Q: What is the target, and where does the binder sit on it?

A: It is a nuclear transport factor 2 family protein from an Actinomycetes bacterium, possibly just one domain. The binder, a nanobody, is modelled across loop residues including H43, F45 and R46, helical W57, and strand residues including E90, V95, W118 and H120. All structures and binding effects here are computed, with none measured.

Q: These are the sequences, each numbered sequentially rather than by an antibody scheme.

Target: MFGVMNADAAARRWIDAWSRSWRELDADLLQPIYTPETVHRSHPFREPGNPIDYARWALAEEEGEPEVWMGEPVVAGDRAAIEWWAVVTENGKEVSLAGTSIVRFGADGRAVEQTDYWGHAEGSIRPFKGWGQTPSGSGPTPAP

Starting nanobody: EVQLVESGGGLVQAGGSLRLSCVASGIFIEFSRLAWYRQPPGNERDWVATIYLVSTKYADSVKGRFTVSRDNAKNTLYLQMNSLEPEDTATYYCWDDDNKIWGQGTLVTVSS

Structure prediction before any mutation:
Amino acid sequence: MFGVMNADAAARRWIDAWSRSWRELDADLLQPIYTPETVHRSHPFREPGNPIDYARWALAEEEGEPEVWMGEPVVAGDRAAIEWWAVVTENGKEVSLAGTSIVRFGADGRAVEQTDYWGHAEGSIRPFKGWGQTPSGSGPTPAP
Amino acid sequence: EVQLVESGGGLVQAGGSLRLSCVASGIFIEFSRLAWYRQPPGNERDWVATIYLVSTKYADSVKGRFTVSRDNAKNTLYLQMNSLEPEDTATYYCWDDDNKIWGQGTLVTVSS
Repeated sequence: MFGVMNADAAARRWIDAWSRSWRELDADLLQPIYTPETVHRSHPFREPGNPIDYARWALAEEEGEPEVWMGEPVVAGDRAAIEWWAVVTENGKEVSLAGTSIVRFGADGRAVEQTDYWGHAEGSIRPFKGWGQTPSGSGPTPAP
Repeated sequence: EVQLVESGGGLVQAGGSLRLSCVASGIFIEFSRLAWYRQPPGNERDWVATIYLVSTKYADSVKGRFTVSRDNAKNTLYLQMNSLEPEDTATYYCWDDDNKIWGQGTLVTVSS
């Protein structure tokens, strides 16, 4: 009898799969974290589609060795918000991408819904200090 | 309900210039992979130009003469066509590669 995977563990599986998939430009590495029924919007105003088809499309024109960073997941219930950042090259130009994916997980830890929110900038811009981290100094908060 | 509506086509003399527009709704073009295609009379659609994020690409036949651009505030894609030749005569279509949606097209006729 299989137990229910919590959203934090599922989010970390998602992070590992996307980190590898993006860096290797291999969308097939995403197969374990999705179902055939997963509803994915690669931007909130895009029509829903298959996340692996989207990844094949999105990665197809990226070149070389993309740089990828993933933040600590923010979890609530069966959902996580996962920050990500990348510097990629497309048609000889560097572009920086940064965003957050909102992912809902099923009982087996696979994503059943995902919406990606992101922006872009020309050039190679790396994450600022403290990006994607749980705030340091997480000990007891002093009384006022 | 993504819609793409082209305009700006017409009759122009060889050597002239024309700017086509594609007004989008249901998407934010800033984040879209968008393209122009053209269909010469009696022929298949040919790729002309693509814009995605900061990248632009052009078919060899139009490099240096055509420029694809966008205005994010107006959610509008443009094709600036300079040094037009009779061979540029075609119906021009806007294409959203994210959602696989075509516009209705705008006719450009270049007379010699």

Each design is compared with the parent, the best so far. What does F28I do in the binder's CDR1?

A: It is predicted to be neutral, so the parent stays. Isoleucine rests against target F45 as phenylalanine does, suggesting that this contact needs no aromatic ring. Binder E30 loses its contact with target H120 at no apparent cost.

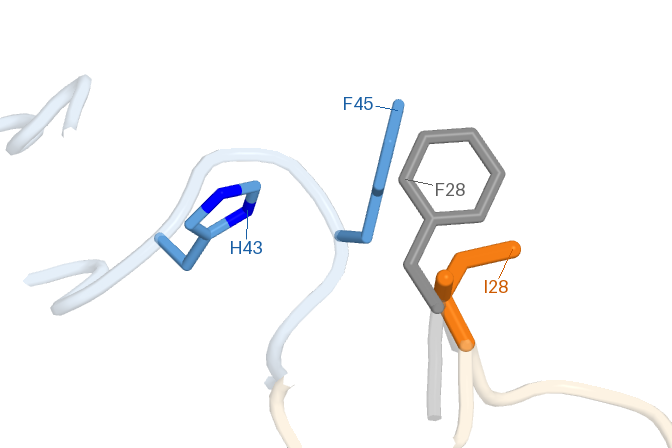
F28I beside target H43 and F45, with the old side chain gray, the new one orange and target residues blue. The close-ups each come from a single predicted structure, whose polar contacts are dashed; a bond that most other predictions lack is treated as absent in the text.

Q: What about L53M in CDR2?

A: Predicted affinity is lower, and the change is dropped. Leucine nestles against target V95, W118 and H120, whereas the methionine design has no reliable placement. Both residues are hydrophobic, so the patch may prefer leucine's branched shape.

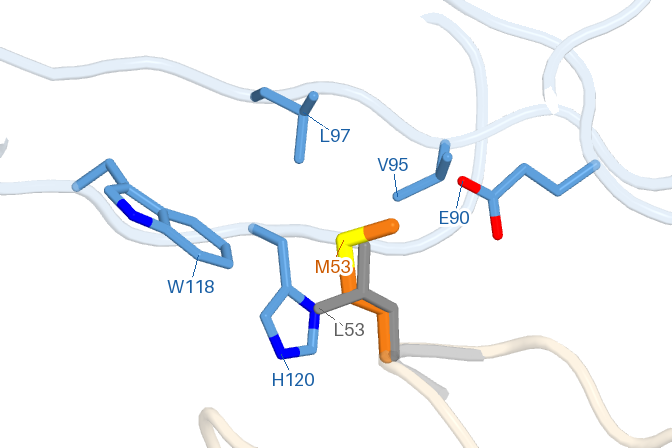
L53M with target V95, W118 and H120.

Q: And V54W next door?

A: This design is inferior by the score and is set aside. Valine lies against target K93, V95 and E122. Tryptophan may be too bulky there, though its position is too uncertain to show a clash.

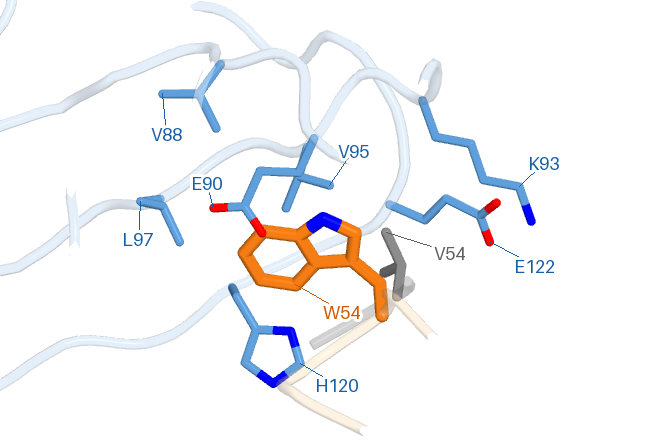
V54W with target K93, V95 and E122.

Q: How does S55P fare in the same loop?

A: It is predicted to bind worse, so serine stays. Serine only grazes target E90 and N91, and the proline design has no dependable binding geometry. Such light contacts explain little, but proline restricts the backbone and might distort CDR2.

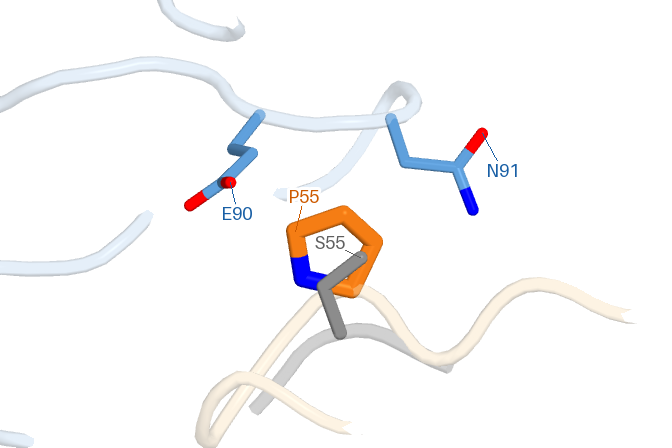
S55P laid onto the parent's pose, near target E90 and N91.

Q: What happens with F28I/F31I in CDR1?

A: The pair is predicted to be beneficial and becomes the parent. I28 still meets target F45. I31 keeps the contact with target H43 and the backbone hydrogen bond to R46, while giving up phenylalanine's contacts with W118 and H120. Since F28I alone is neutral, F31I probably supplies the gain, perhaps because a smaller hydrophobic side chain fits more easily.

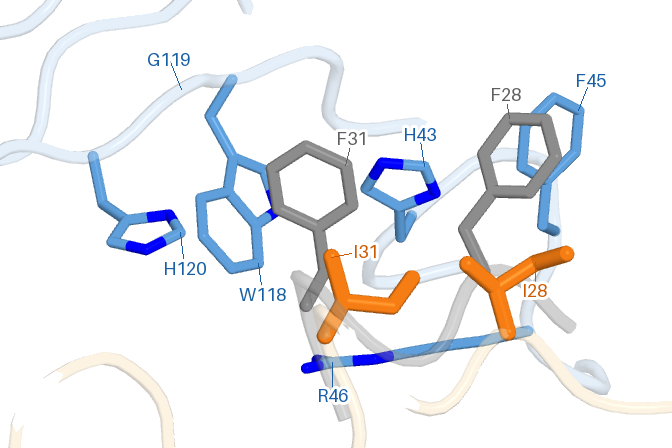
F28I/F31I with target H43, F45, R46, W118 and H120.

Q: What about R33T/D97I, spanning CDR1 and CDR3?

A: Predicted affinity is far lower, and neither change is kept. In the parent, R33 lies against target W57 and forms a salt bridge with E90, while binder D97 hydrogen-bonds to W57. Threonine cannot make that bridge, and isoleucine's side chain cannot hydrogen-bond. The design has no trustworthy placement, and either change could be responsible.

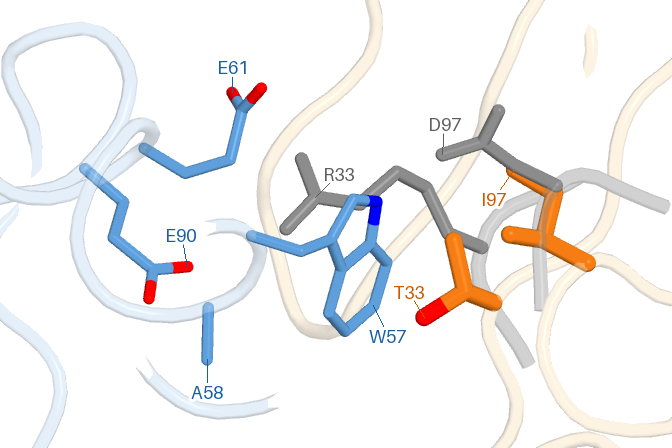
R33T/D97I with target W57 and E90.

Q: And S32D in CDR1?

A: It is predicted to be strongly deleterious and is discarded. Serine makes no consistent target contact, and the aspartate design cannot be placed reliably, so contacts offer no explanation. The added charge might be poorly accommodated or disturb the loop.

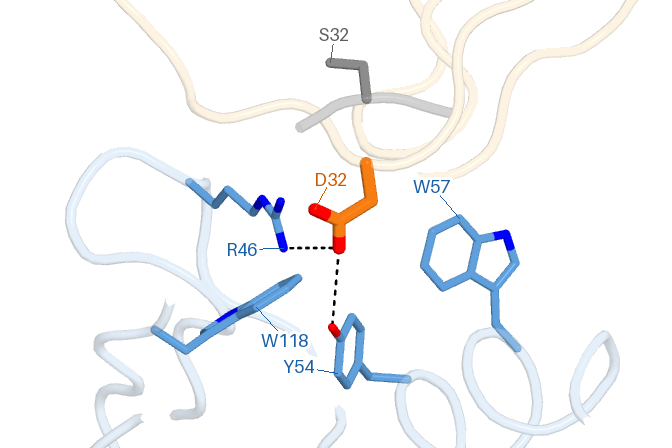
S32D with target R46, W57 and W118.

Q: How does E30M/R33N compare, also in CDR1?

A: It is far inferior by the score, so the parent stands. E30 only brushes target H120, whereas R33 engages W57 and E90. Losing arginine's reach and charge is a plausible cause, but the new arrangement is uncertain and neither change is examined alone.

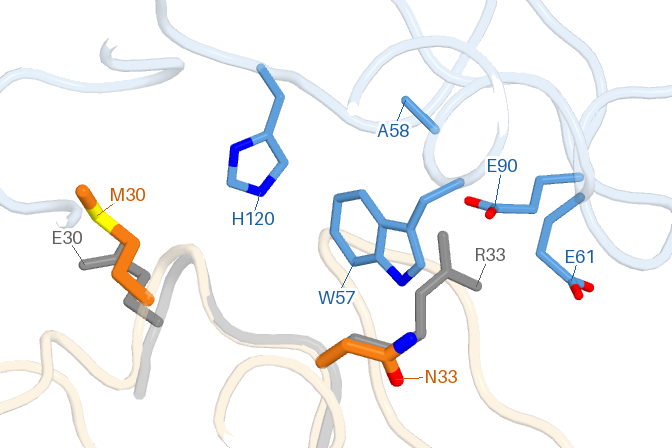
E30M/R33N with target W57, E90 and H120.

Q: What does I28V do?

A: This design is predicted to bind better and becomes the parent. Valine keeps the contact with target F45 using one less carbon, and binder R33 gains a hydrogen bond to the backbone of target W57. The smaller residue may let CDR1 settle more favorably.

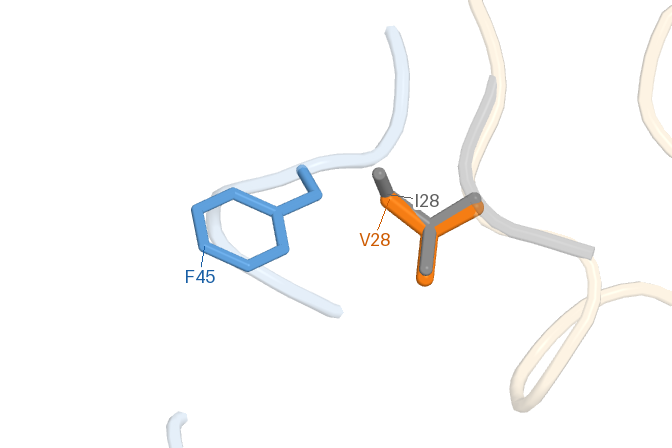
I28V beside target F45.

Q: What about L53S in CDR2?

A: Predicted affinity falls sharply, so leucine stays. In this parent it sits against target W118 and H120, while the serine design has no clear docking position. A small polar side chain probably leaves those rings poorly covered.

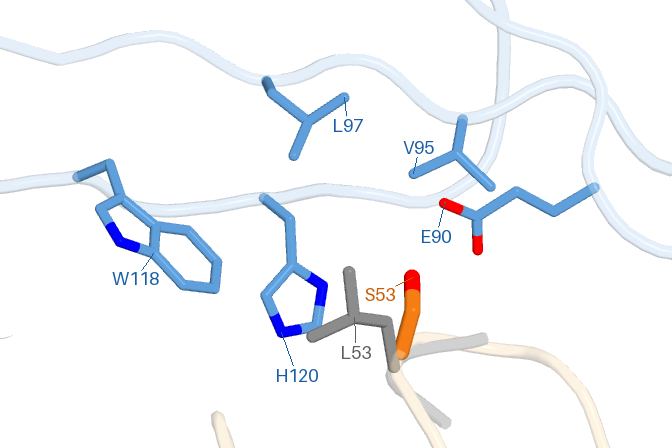
L53S with target W118 and H120.

Q: And D97S in CDR3?

A: The change is predicted to be deleterious and is not kept. Aspartate hydrogen-bonds to target W57, but serine scarcely reaches it. Binder R33 also loses its bond to that residue's backbone. Aspartate's longer reach and carboxylate seem to suit this spot.

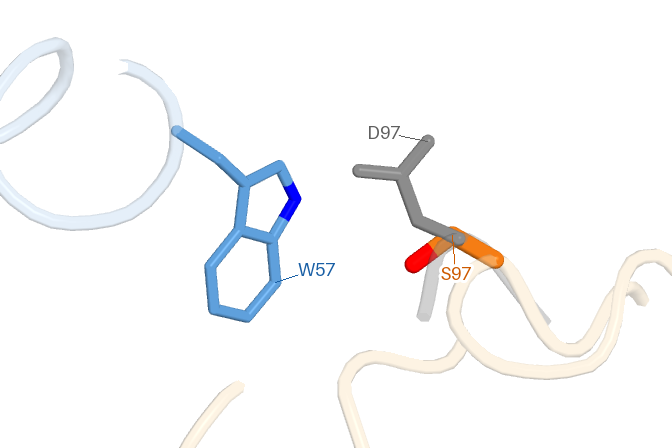
D97S beside target W57.

Q: How does Y52D/S55N fare in CDR2?

A: It is predicted to bind far worse, and both changes are dropped. The parent's Y52 hydrogen-bonds to target R46 and leans on W57, while S55 touches E90 and hydrogen-bonds to its backbone. Aspartate removes the ring and asparagine adds bulk, but their effects cannot be separated, and the resulting geometry is unreliable.

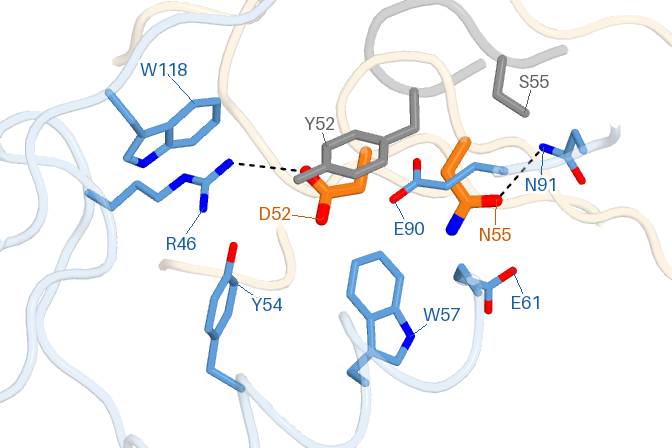
Y52D/S55N with target R46, W57 and E90.

Q: What happens with D98L in CDR3?

A: Predicted affinity is far higher, making this the new parent. Aspartate forms a salt bridge with target R46 and touches W57, whereas leucine rests against both. The bridge disappears, as does binder R33's bond to the W57 backbone. Covering the tryptophan ring and arginine's hydrocarbon stem is probably worth more than pairing charges, especially since aspartate is costly to strip of water.

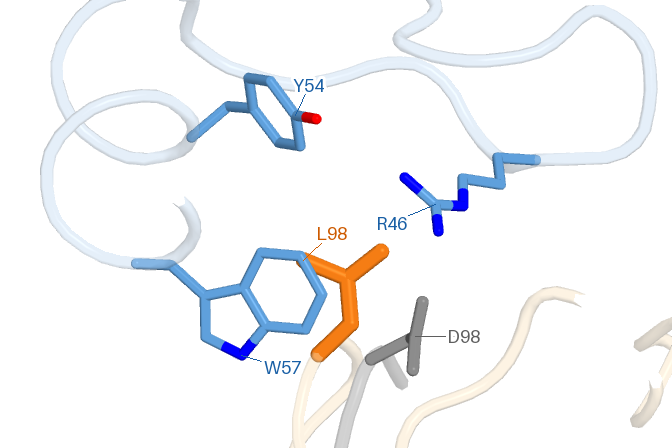
D98L with target R46 and W57.

Q: And L53P in CDR2?

A: By the score it is far inferior, and leucine remains. Proline keeps the contact with target H120 but loses W118. Binder Y52 also loses its hydrogen bond to R46 and its contact with W57, which a new contact between binder S55 and target K93 does not offset. Proline appears to rearrange the loop as well as cover less surface.

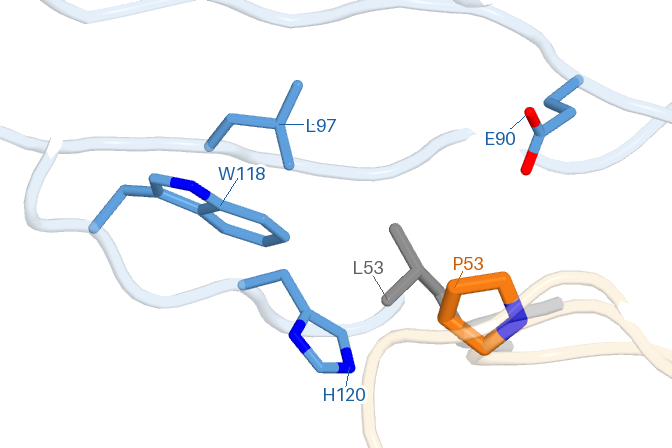
L53P with target W118 and H120.

Q: What does L98Y do in CDR3?

A: It is predicted to be neutral, so the parent keeps leucine. Tyrosine retains the contacts with target R46 and W57, reaches E47 and hydrogen-bonds to its backbone. Binder R33 also regains its bond to the W57 backbone. These additions bring no clear gain, suggesting that the nonpolar coverage both residues provide matters most.

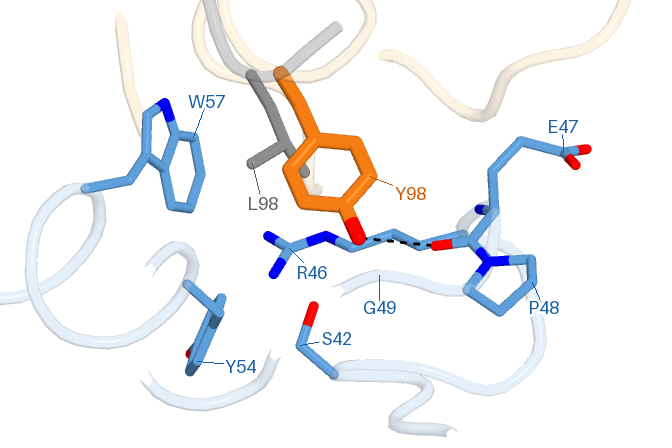
L98Y with target R46, E47 and W57.

Q: Which design is best overall?

A: The one carrying F28V/F31I/D98L. It is predicted to bind far better than the starting nanobody, and its interface is modelled with confidence.

Its sequence is: EVQLVESGGGLVQAGGSLRLSCVASGIVIEISRLAWYRQPPGNERDWVATIYLVSTKYADSVKGRFTVSRDNAKNTLYLQMNSLEPEDTATYYCWDDLNKIWGQGTLVTVSS

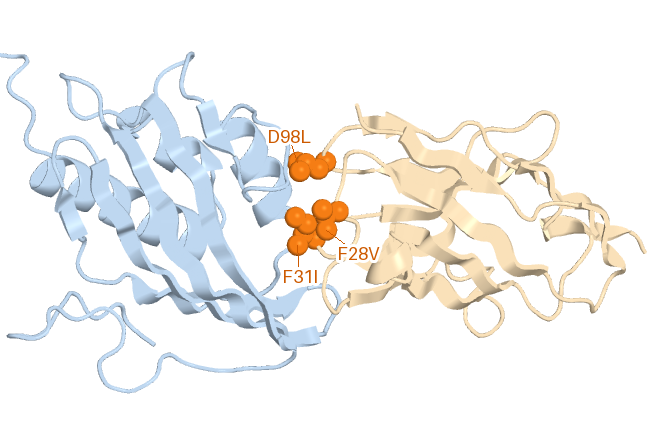
The final complex, with the target pale blue, the binder pale orange and side chains differing from the start as orange spheres.

Q: What does this target want from a binder?

A: The predictions favor compact hydrophobic residues in CDR1: V28 against target F45, and I31 against H43 and W118, its backbone bonded to R46. In CDR2 they favor L53 against target W118 and H120, and the modestly sized V54 against V95 and E122.

Target W57 is a hub. The predictions favor D97 hydrogen-bonding to it, and leucine or tyrosine at binder position 98 covering both it and R46. Binder R33 and Y52 also lie against W57, bonding to target E90 and R46 respectively. Both look worth keeping, though each is replaced only alongside another change.

The predictions argue against proline at binder positions 53 or 55, methionine or serine at 53, tryptophan at 54, serine at 97, and aspartate at 32 or 98.